Nanobody design against a halobacterial PadR-family regulator

The target is a PadR-family DNA-binding transcriptional regulator from Halobacteria, or possibly one domain of it.

Target sequence: MYDLTGFQRDLLLVVAGLEEPHGLAIKEKMEDYYEKEVHHGRLYPNLDTLVEKGLIEKGERDKRTNYYTLTARGDREITDRQEWEGAYLSE

Starting nanobody, numbered sequentially along the chain: QVQLVETGGGLVQPGGSLRLSCAASGFTVSNVWIGWARQVPGKGLEWVSRIYPGGRTFYQDSVKGRFTISRDNAKSTVYLQMNSLKPEDTAVYYCAKLVLEPRRFGFLWGQGTQVTVSS

The predicted pose of the binder on its target:
């Protein structure tokens, strides 16, 4: 989490909370969260960064559709952050 | 109103079993991220298991092979089956839901249920 931007962190949570989302589903959920448009040119490079970091995987459902899944490392990234926050907030 | 309520905790001897239940109200448990975390007295919170949309599951190494997370959509309930319990499993167990709402990404927590493993 410490080497991720806030946008990348939010993207990671969206991928974790949806069932194998394609880019459009991710875009729509991010737009719901921010209550404003999330441009293609911001979305996909940040998803690619998460893929390069090994936190999500990009798969191909068919030749026209890619989907994203959380890796085991991505799961650990989310849960490690929550363990740290939980220790301070649940008190 | 969205709530999670844990039940099924109690006192059990080492080697015993318990099944925790996380009853959801105000939402369905189908296709959402639900996890179980525990807090050992004097220590921090730790995740023990998660079930993802689509049914994929993850476990902390210390509970893998002993604990099983599952989901019953008809009952709006997520379970944690805990077998071969050890004294170090003594903790308050919480369930949590990932929240993806406008202006709110994060986790909603239940109130917790005590599990005590002692002879």
């Amino acid at each position: 989490m410490y080497d991720l931007t806030g946008f990348q962190r939010d993207l990671l949570l969206v991928v974790a909370g949806l069932e194998e989302p394609h880019g459009l589903a991710i875009k729509e959920k991010m737009e719901d969260y921010y209550e404003k448009e999330v441009h293609h040119g911001r979305l996909y490079p940040n998803l690619d960064t998460l893929v390069e970091k090994g936190l999500i995987e990009k798969g191909e459902r068919d030749k026209r559709t890619n989907y994203y899944t959380l890796t085991a490392r991505g799961d650990r990234e989310i849960t490690d952050r929550q363990e740290w926050e939980g220790a301070y907030l649940s008190e | 109103q969205v709530q999670l309520v844990e039940t099924g905790g109690g006192l059990v001897q080492p080697g015993g079993s318990l099944r925790l239940s996380c009853a959801a109200s105000g939402f369905t448990v189908s296709n959402v991220w639900i996890g179980w975390a525990r807090q050992v007295p004097g220590k921090g919170l730790e995740w023990v298991s998660r079930i993802y949309p689509g049914g994929r599951t993850f476990y902390q190494d210390s509970v893998k092979g002993r604990f099983t997370i599952s989901r019953d959509n008809a009952k709006s309930t997520v379970y944690l089956q805990m077998n071969s319990l050890k004294p170090e499993d003594t903790a308050v167990y919480y369930c949590a839901k990932l929240v993806l709402e406008p202006r709110r990404f994060g986790f909603l927590w239940g109130q917790g249920t005590q599990v005590t493993v002692s002879s």

All structures and binding changes here are computed predictions, not measurements.

The first mutant changes F to G at position 58, in the binder's CDR2, and scores below the starting design. The phenyl ring rests against target A72 and D75, whereas glycine has no side chain to cover that surface. Binder Y52 also loses target A16, so the ring may help seat the rest of the loop.

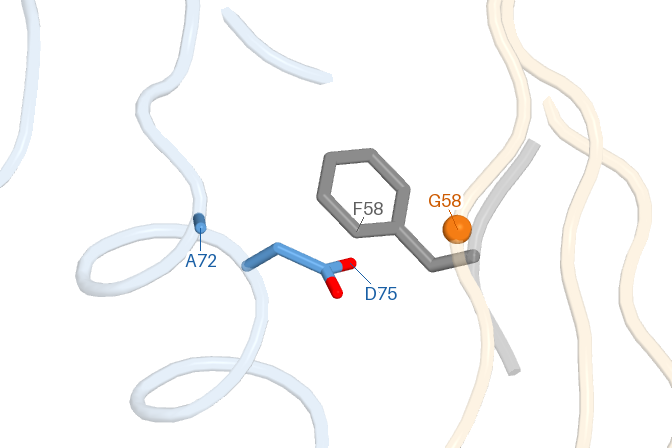
F to G at position 58 beside target A72 and D75, with the old side chain gray, the new one orange and target residues blue. The close-ups each come from a single predicted structure, whose polar contacts are dashed; the description keeps to bonds found in a majority of the models.

With F to Y at position 107, in CDR3, predicted affinity is lower. Either ring lies against target Q82, and the added hydroxyl finds no hydrogen-bond partner on the target. Binder L98 loses target A16, suggesting that the polar tip unsettles nearby packing.

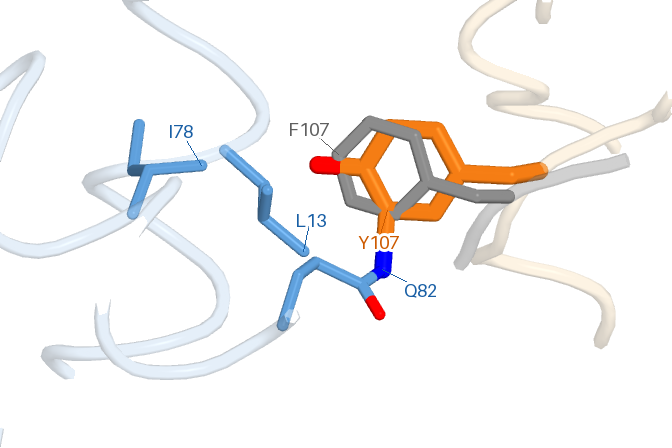
F to Y at position 107, with target L13, I78 and Q82.

Combining N to E at position 31 (CDR1), T to I at position 57 (CDR2) and L to F at position 98 (CDR3) is predicted to be deleterious. Position 31 gives up faint contact with target G17 and E19, and 57 has no stable contact either way. Binder F98 trades target A16 for L13 and G17. Around it, binder W33 gains target L13, A16 and I78, while binder L100 loses L13. This rearrangement is a plausible cause, though no edit is isolated.

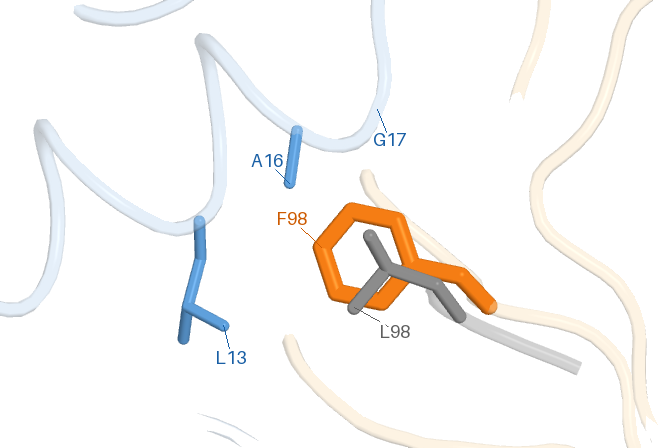
L to F at position 98, with target L13, A16 and G17.

Changing F to L at position 58 is predicted to be neutral, and the starting design remains the parent sequence. Leucine loses target A72 but still meets D75. Set beside the glycine result, this suggests that some hydrophobic bulk matters here but a ring is optional.

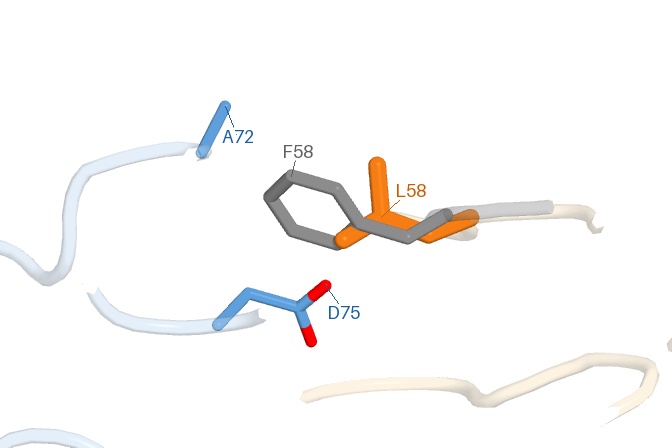
F to L at position 58, with target A72 and D75.

A mutant with N to K at position 31, R to I at position 103 and F to I at position 105 is expected to be a weaker binder. Its K31 only grazes target G17. In CDR3, replacing R103 removes a salt bridge to target E35 and a backbone hydrogen bond with target Y33. Binder I105 keeps target L13 and Y33 but loses D10 and V14. Either the missing charge or the poorer fit of a beta-branched side chain could be responsible.

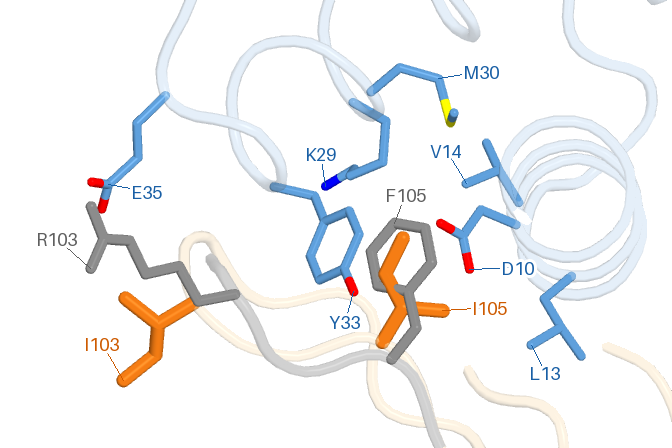
F to I at position 105 and R to I at position 103, with target residues including D10, V14, Y33 and E35.

Together, W to F at position 33 (CDR1), P to G at position 102 and R to T at position 104 (both CDR3) are predicted to boost binding. Binder positions 33 and 104 touch the target only lightly, before and after. Binder P102 leans on target D32, whereas G102 takes over from binder R103 the backbone-to-backbone hydrogen bond with target Y33. The backbone of binder L100 also gains a hydrogen bond to target K29. Glycine has the amide hydrogen and flexibility that proline lacks, which may let the loop settle, but the edits cannot be credited separately. All three carry forward into the new parent sequence.

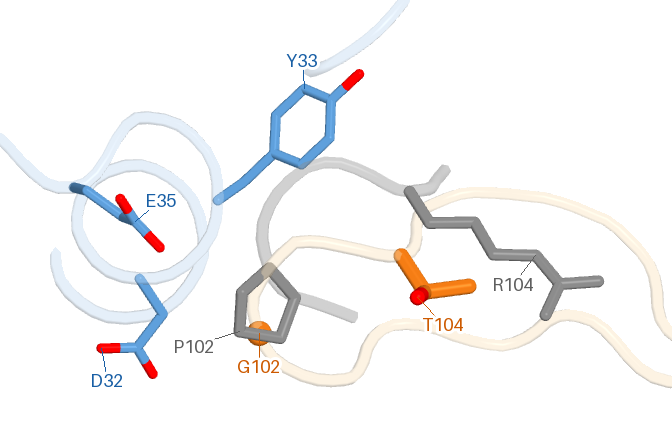
P to G at position 102 and R to T at position 104, with target D32, Y33 and E35.

The next mutant has N to R at position 31, F to N at position 58 and R to P at position 103, and scores below this parent sequence. Binder R31 gains a salt bridge to target E19. However, N58 retains only a trace of the contact with target D75, and P103 loses the salt bridge to target E35 and a hydrogen bond to the target Y33 backbone. The losses appear to outweigh the new charge pair.

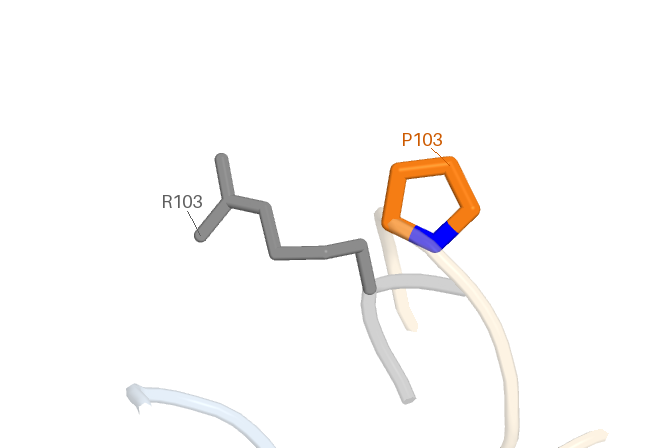
R to P at position 103, with the old binder laid onto the new pose and no target residue near enough to draw.

Predicted affinity is far lower with R to H at position 50 (CDR2), L to S at position 100 and G to T at position 102 (both CDR3). In the parent sequence, R50 pairs with target D75, L100 covers target L13 and G17, and G102 bonds to the target Y33 backbone. The mutant cannot be placed reliably on the target, so lost charge, hydrophobic surface and flexibility are only possible explanations.

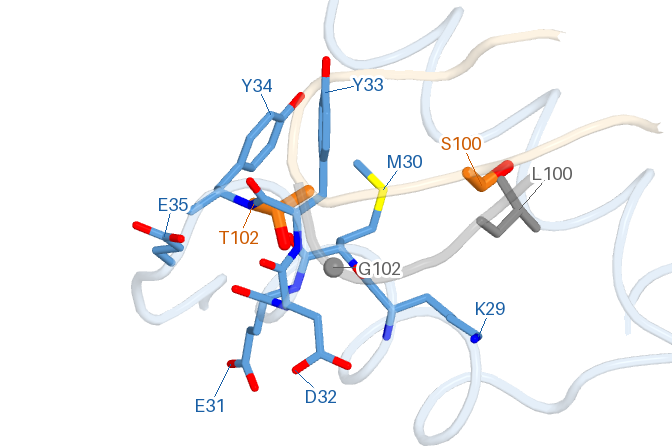
L to S at position 100 and G to T at position 102, laid onto the earlier pose beside target K29 through E35.

Making Y to F at position 52 (CDR2), L to I at position 100 and F to G at position 105 is predicted to be strongly deleterious. Again there is no trustworthy model of the complex. The edits remove the hydroxyl that bonds to target D75, reshape the side chain over target L13 and G17, and delete the ring against target D10, V14 and Y33. Any of these could contribute.

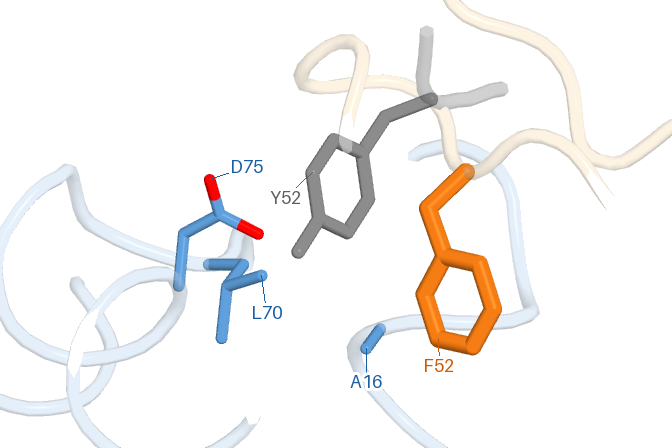
Y to F at position 52, with target A16, L70 and D75.

On its own, Y to K at position 52 is predicted to diminish binding. Lysine still lies along target A16 and L70, but it hydrogen-bonds to the target L18 backbone and forms no salt bridge with tyrosine's partner, D75. A rigid ring with a polar tip seems better suited to spanning this hydrophobic patch and reaching the acid.

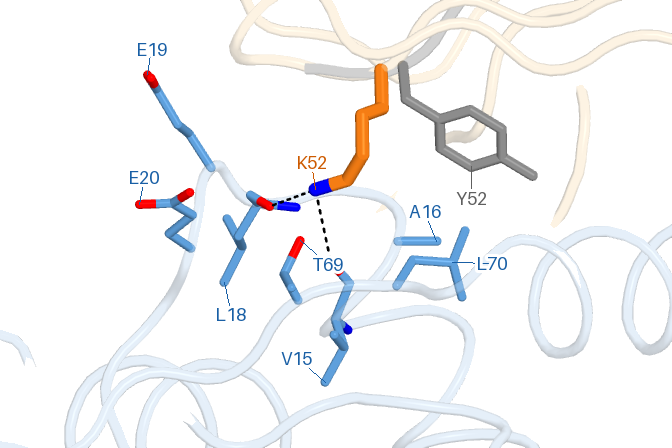
Y to K at position 52, with target residues including A16, L18 and L70.

The edit L to W at position 98 scores below the parent sequence. Leucine touches target L13 and A16; tryptophan loses A16 but keeps L13 and bonds to its backbone. As in the earlier mutant containing F98, binder L100 loses target L13, suggesting that a ring here crowds its neighbor.

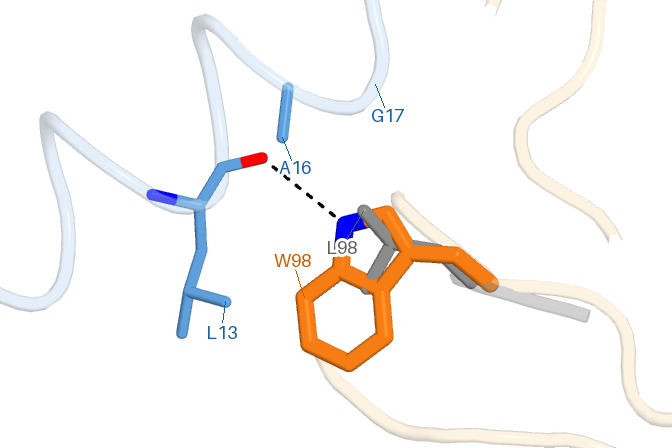
L to W at position 98, with target L13, A16 and G17.

With F to I at position 107, the nanobody is expected to be a weaker binder. Phenylalanine reaches target I78 and Q82 in the parent sequence, but isoleucine reaches only Q82. Binder L98 loses target A16, as it does with tyrosine at 107, so the plain phenyl ring may also support adjacent packing.

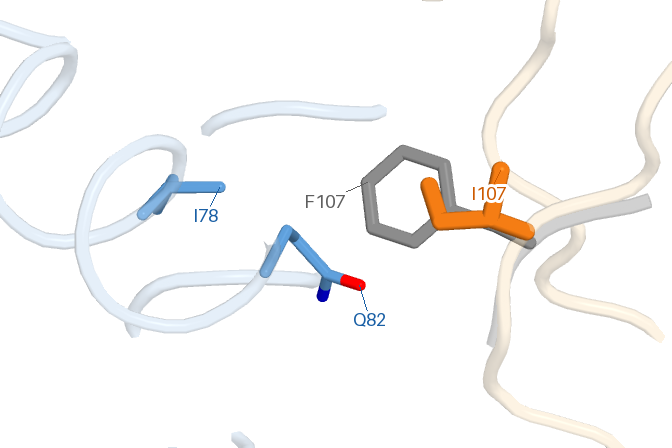
F to I at position 107, with target I78 and Q82.

Changing L to Y at position 100 gives lower predicted affinity. Tyrosine lies against target G17 and K29 and bonds to the G17 backbone, but leucine's contact with target L13 and its backbone hydrogen bond to K29 both disappear. Accommodating the ring probably shifts the binder's main chain.

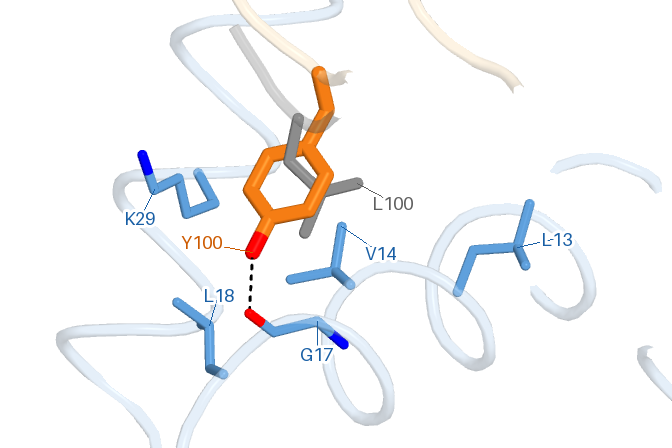
L to Y at position 100, with target L13, V14, G17, L18 and K29.

A mutant carrying F to Y at position 33, Y to L at position 52 and L to F at position 98 scores far below the parent sequence. Binder Y33 settles against target A16, L70 and I78 and bonds to D75, while binder L52 loses A16 and D75 and keeps only L70. Binder P53 loses target G17, and F98 again coincides with binder L100 leaving target L13. In this combination, reaching D75 from another position does not appear to compensate.

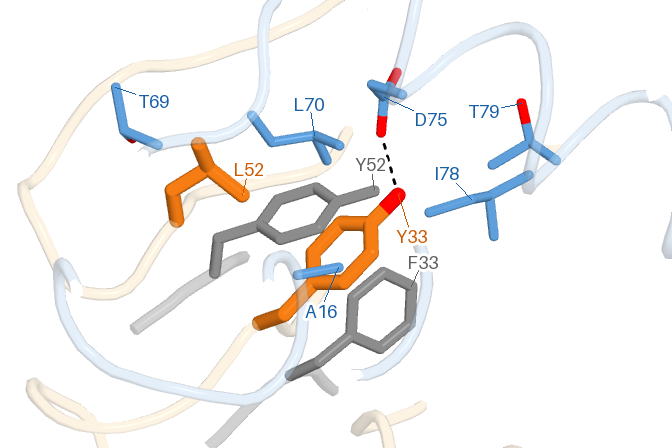
Y to L at position 52 and F to Y at position 33, with target residues including A16, L70, D75 and I78.

For F to L at position 105, predicted affinity is higher. Leucine preserves the contacts with target D10, V14 and Y33 and adds L13. Binder F33 now fits against target A16 and I78, and binder L100 gains target L18, although L100 loses target L13 and binder L98 loses target A16. A smaller hydrophobic side chain, without isoleucine's branch next to the backbone, may let the surfaces fit more closely. This mutant becomes the parent sequence.

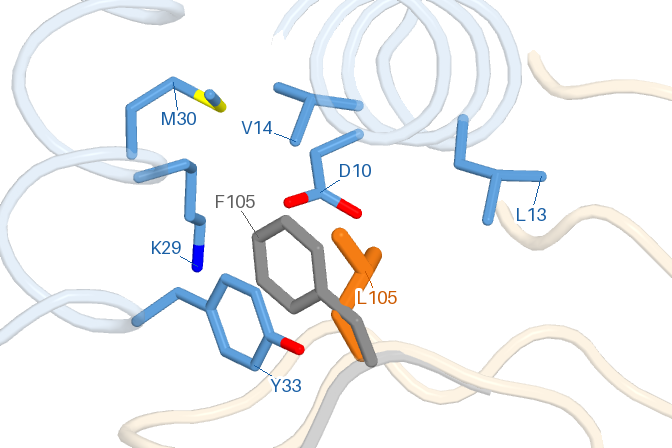
F to L at position 105, with target residues including D10, L13, V14 and Y33.

The combination of P to D at position 53, R to T at position 56 (both CDR2) and G to S at position 102 is predicted to diminish binding sharply. Proline covers target G17, L18 and E19, whereas aspartate meets only E19, whose like charge probably repels it. Binder T56 lacks arginine's hydrogen bond to the target L70 backbone, and S102 loses the backbone bond with target Y33. Each edit has a plausible cost, and their shares are unknown.

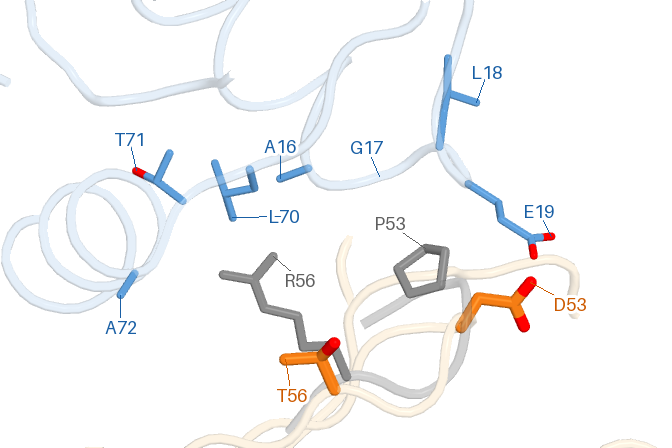
P to D at position 53 and R to T at position 56, with target residues including G17, L18, E19 and L70.

With G to V at position 54 (CDR2), G to Y at position 102 and F to N at position 107, the mutant is expected to be a much weaker binder. Its placement is too uncertain to assign new contacts. Bulky residues replace glycines near target E19 and Y33, which may strain the loops, and a small polar group replaces the ring against target L13 and Q82.

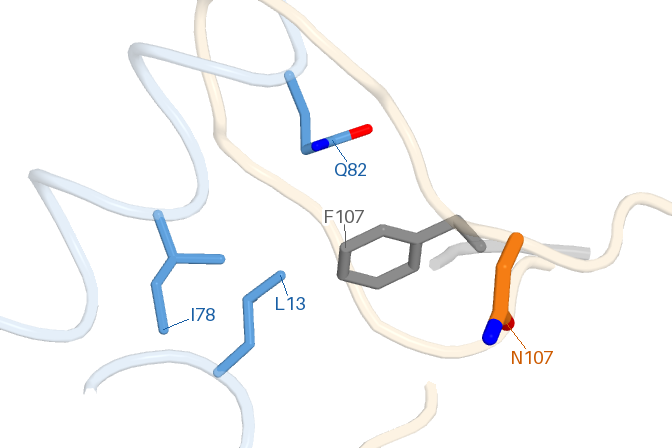
F to N at position 107, laid onto the earlier pose beside target L13, I78 and Q82.

The single edit L to F at position 100 is predicted to be deleterious. The ring keeps target G17, L18 and K29, but contact with V14 and the backbone hydrogen bond to K29 are lost. Since phenylalanine is also hydrophobic, shape is the likelier problem.

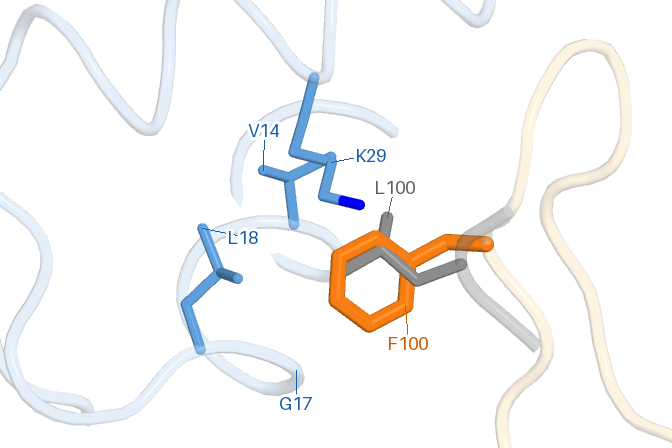
L to F at position 100, with target V14, G17, L18 and K29.

Repeating L to Y at position 100, now with binder L105 present, scores far below the parent sequence. Tyrosine again bonds to the target G17 backbone, but loses target V14 and the backbone bond to K29. This time binder G102 also loses its bond with target Y33, which may explain the larger penalty.

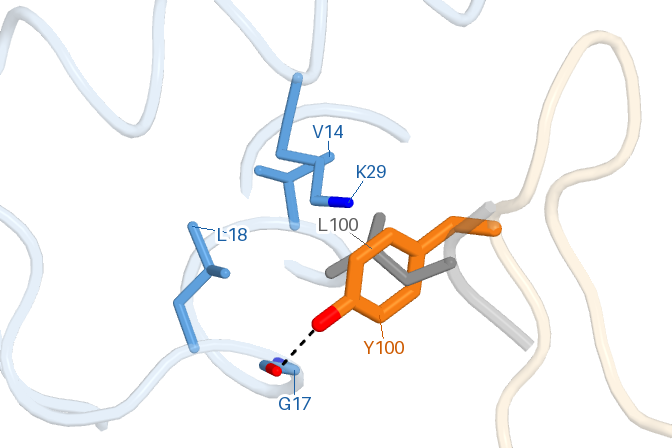
L to Y at position 100, with target V14, G17, L18 and K29.

The best design overall carries W to F at position 33, P to G at position 102, R to T at position 104 and F to L at position 105. It scores above the starting nanobody, and its interface is predicted with confidence.

Final sequence: QVQLVETGGGLVQPGGSLRLSCAASGFTVSNVFIGWARQVPGKGLEWVSRIYPGGRTFYQDSVKGRFTISRDNAKSTVYLQMNSLKPEDTAVYYCAKLVLEGRTLGFLWGQGTQVTVSS

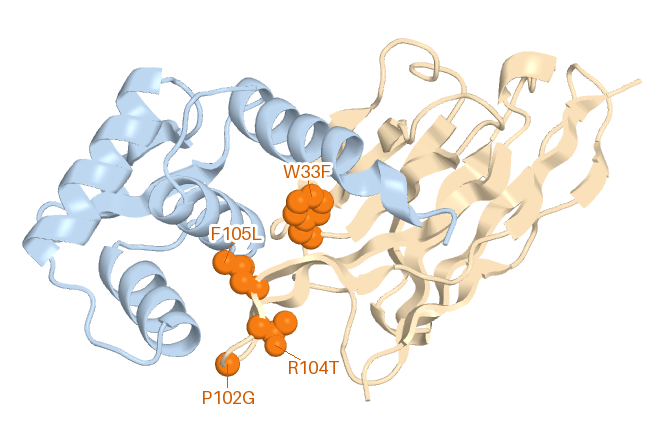
The final complex, with the target pale blue, the binder pale orange and side chains that differ from the start as orange spheres.

Against this target, the predictions favor a CDR3 that presents leucines at 98, 100 and 105 to the surface around target L13, V14 and G17. Leucine at 105 is the only individually isolated gain. They also favor phenylalanine at 107, against target L13 and Q82, and backbone hydrogen bonds from binder L100 and G102 to target K29 and Y33. Glycine at 102, phenylalanine at 33 and the arginine at 103 that pairs with target E35 are supported only by combined edits.

In CDR2, the predictions favor tyrosine at 52, spanning target A16, L70 and D75, and phenylalanine or leucine at 58. Binder R50 pairs with target D75, P53 covers target G17 to E19, and R56 bonds to the target L70 backbone, although none is edited alone. Framework W47 lies against target T79, Q82 and E83 and is never varied.

The predictions argue against aromatic rings at binder positions 98 and 100, glycine at 58, lysine at 52, tyrosine or isoleucine at 107, and probably an acidic side chain beside target E19. A new hydrogen bond or salt bridge repeatedly fails to raise predicted affinity when existing packing or hydrogen bonds are lost along with it.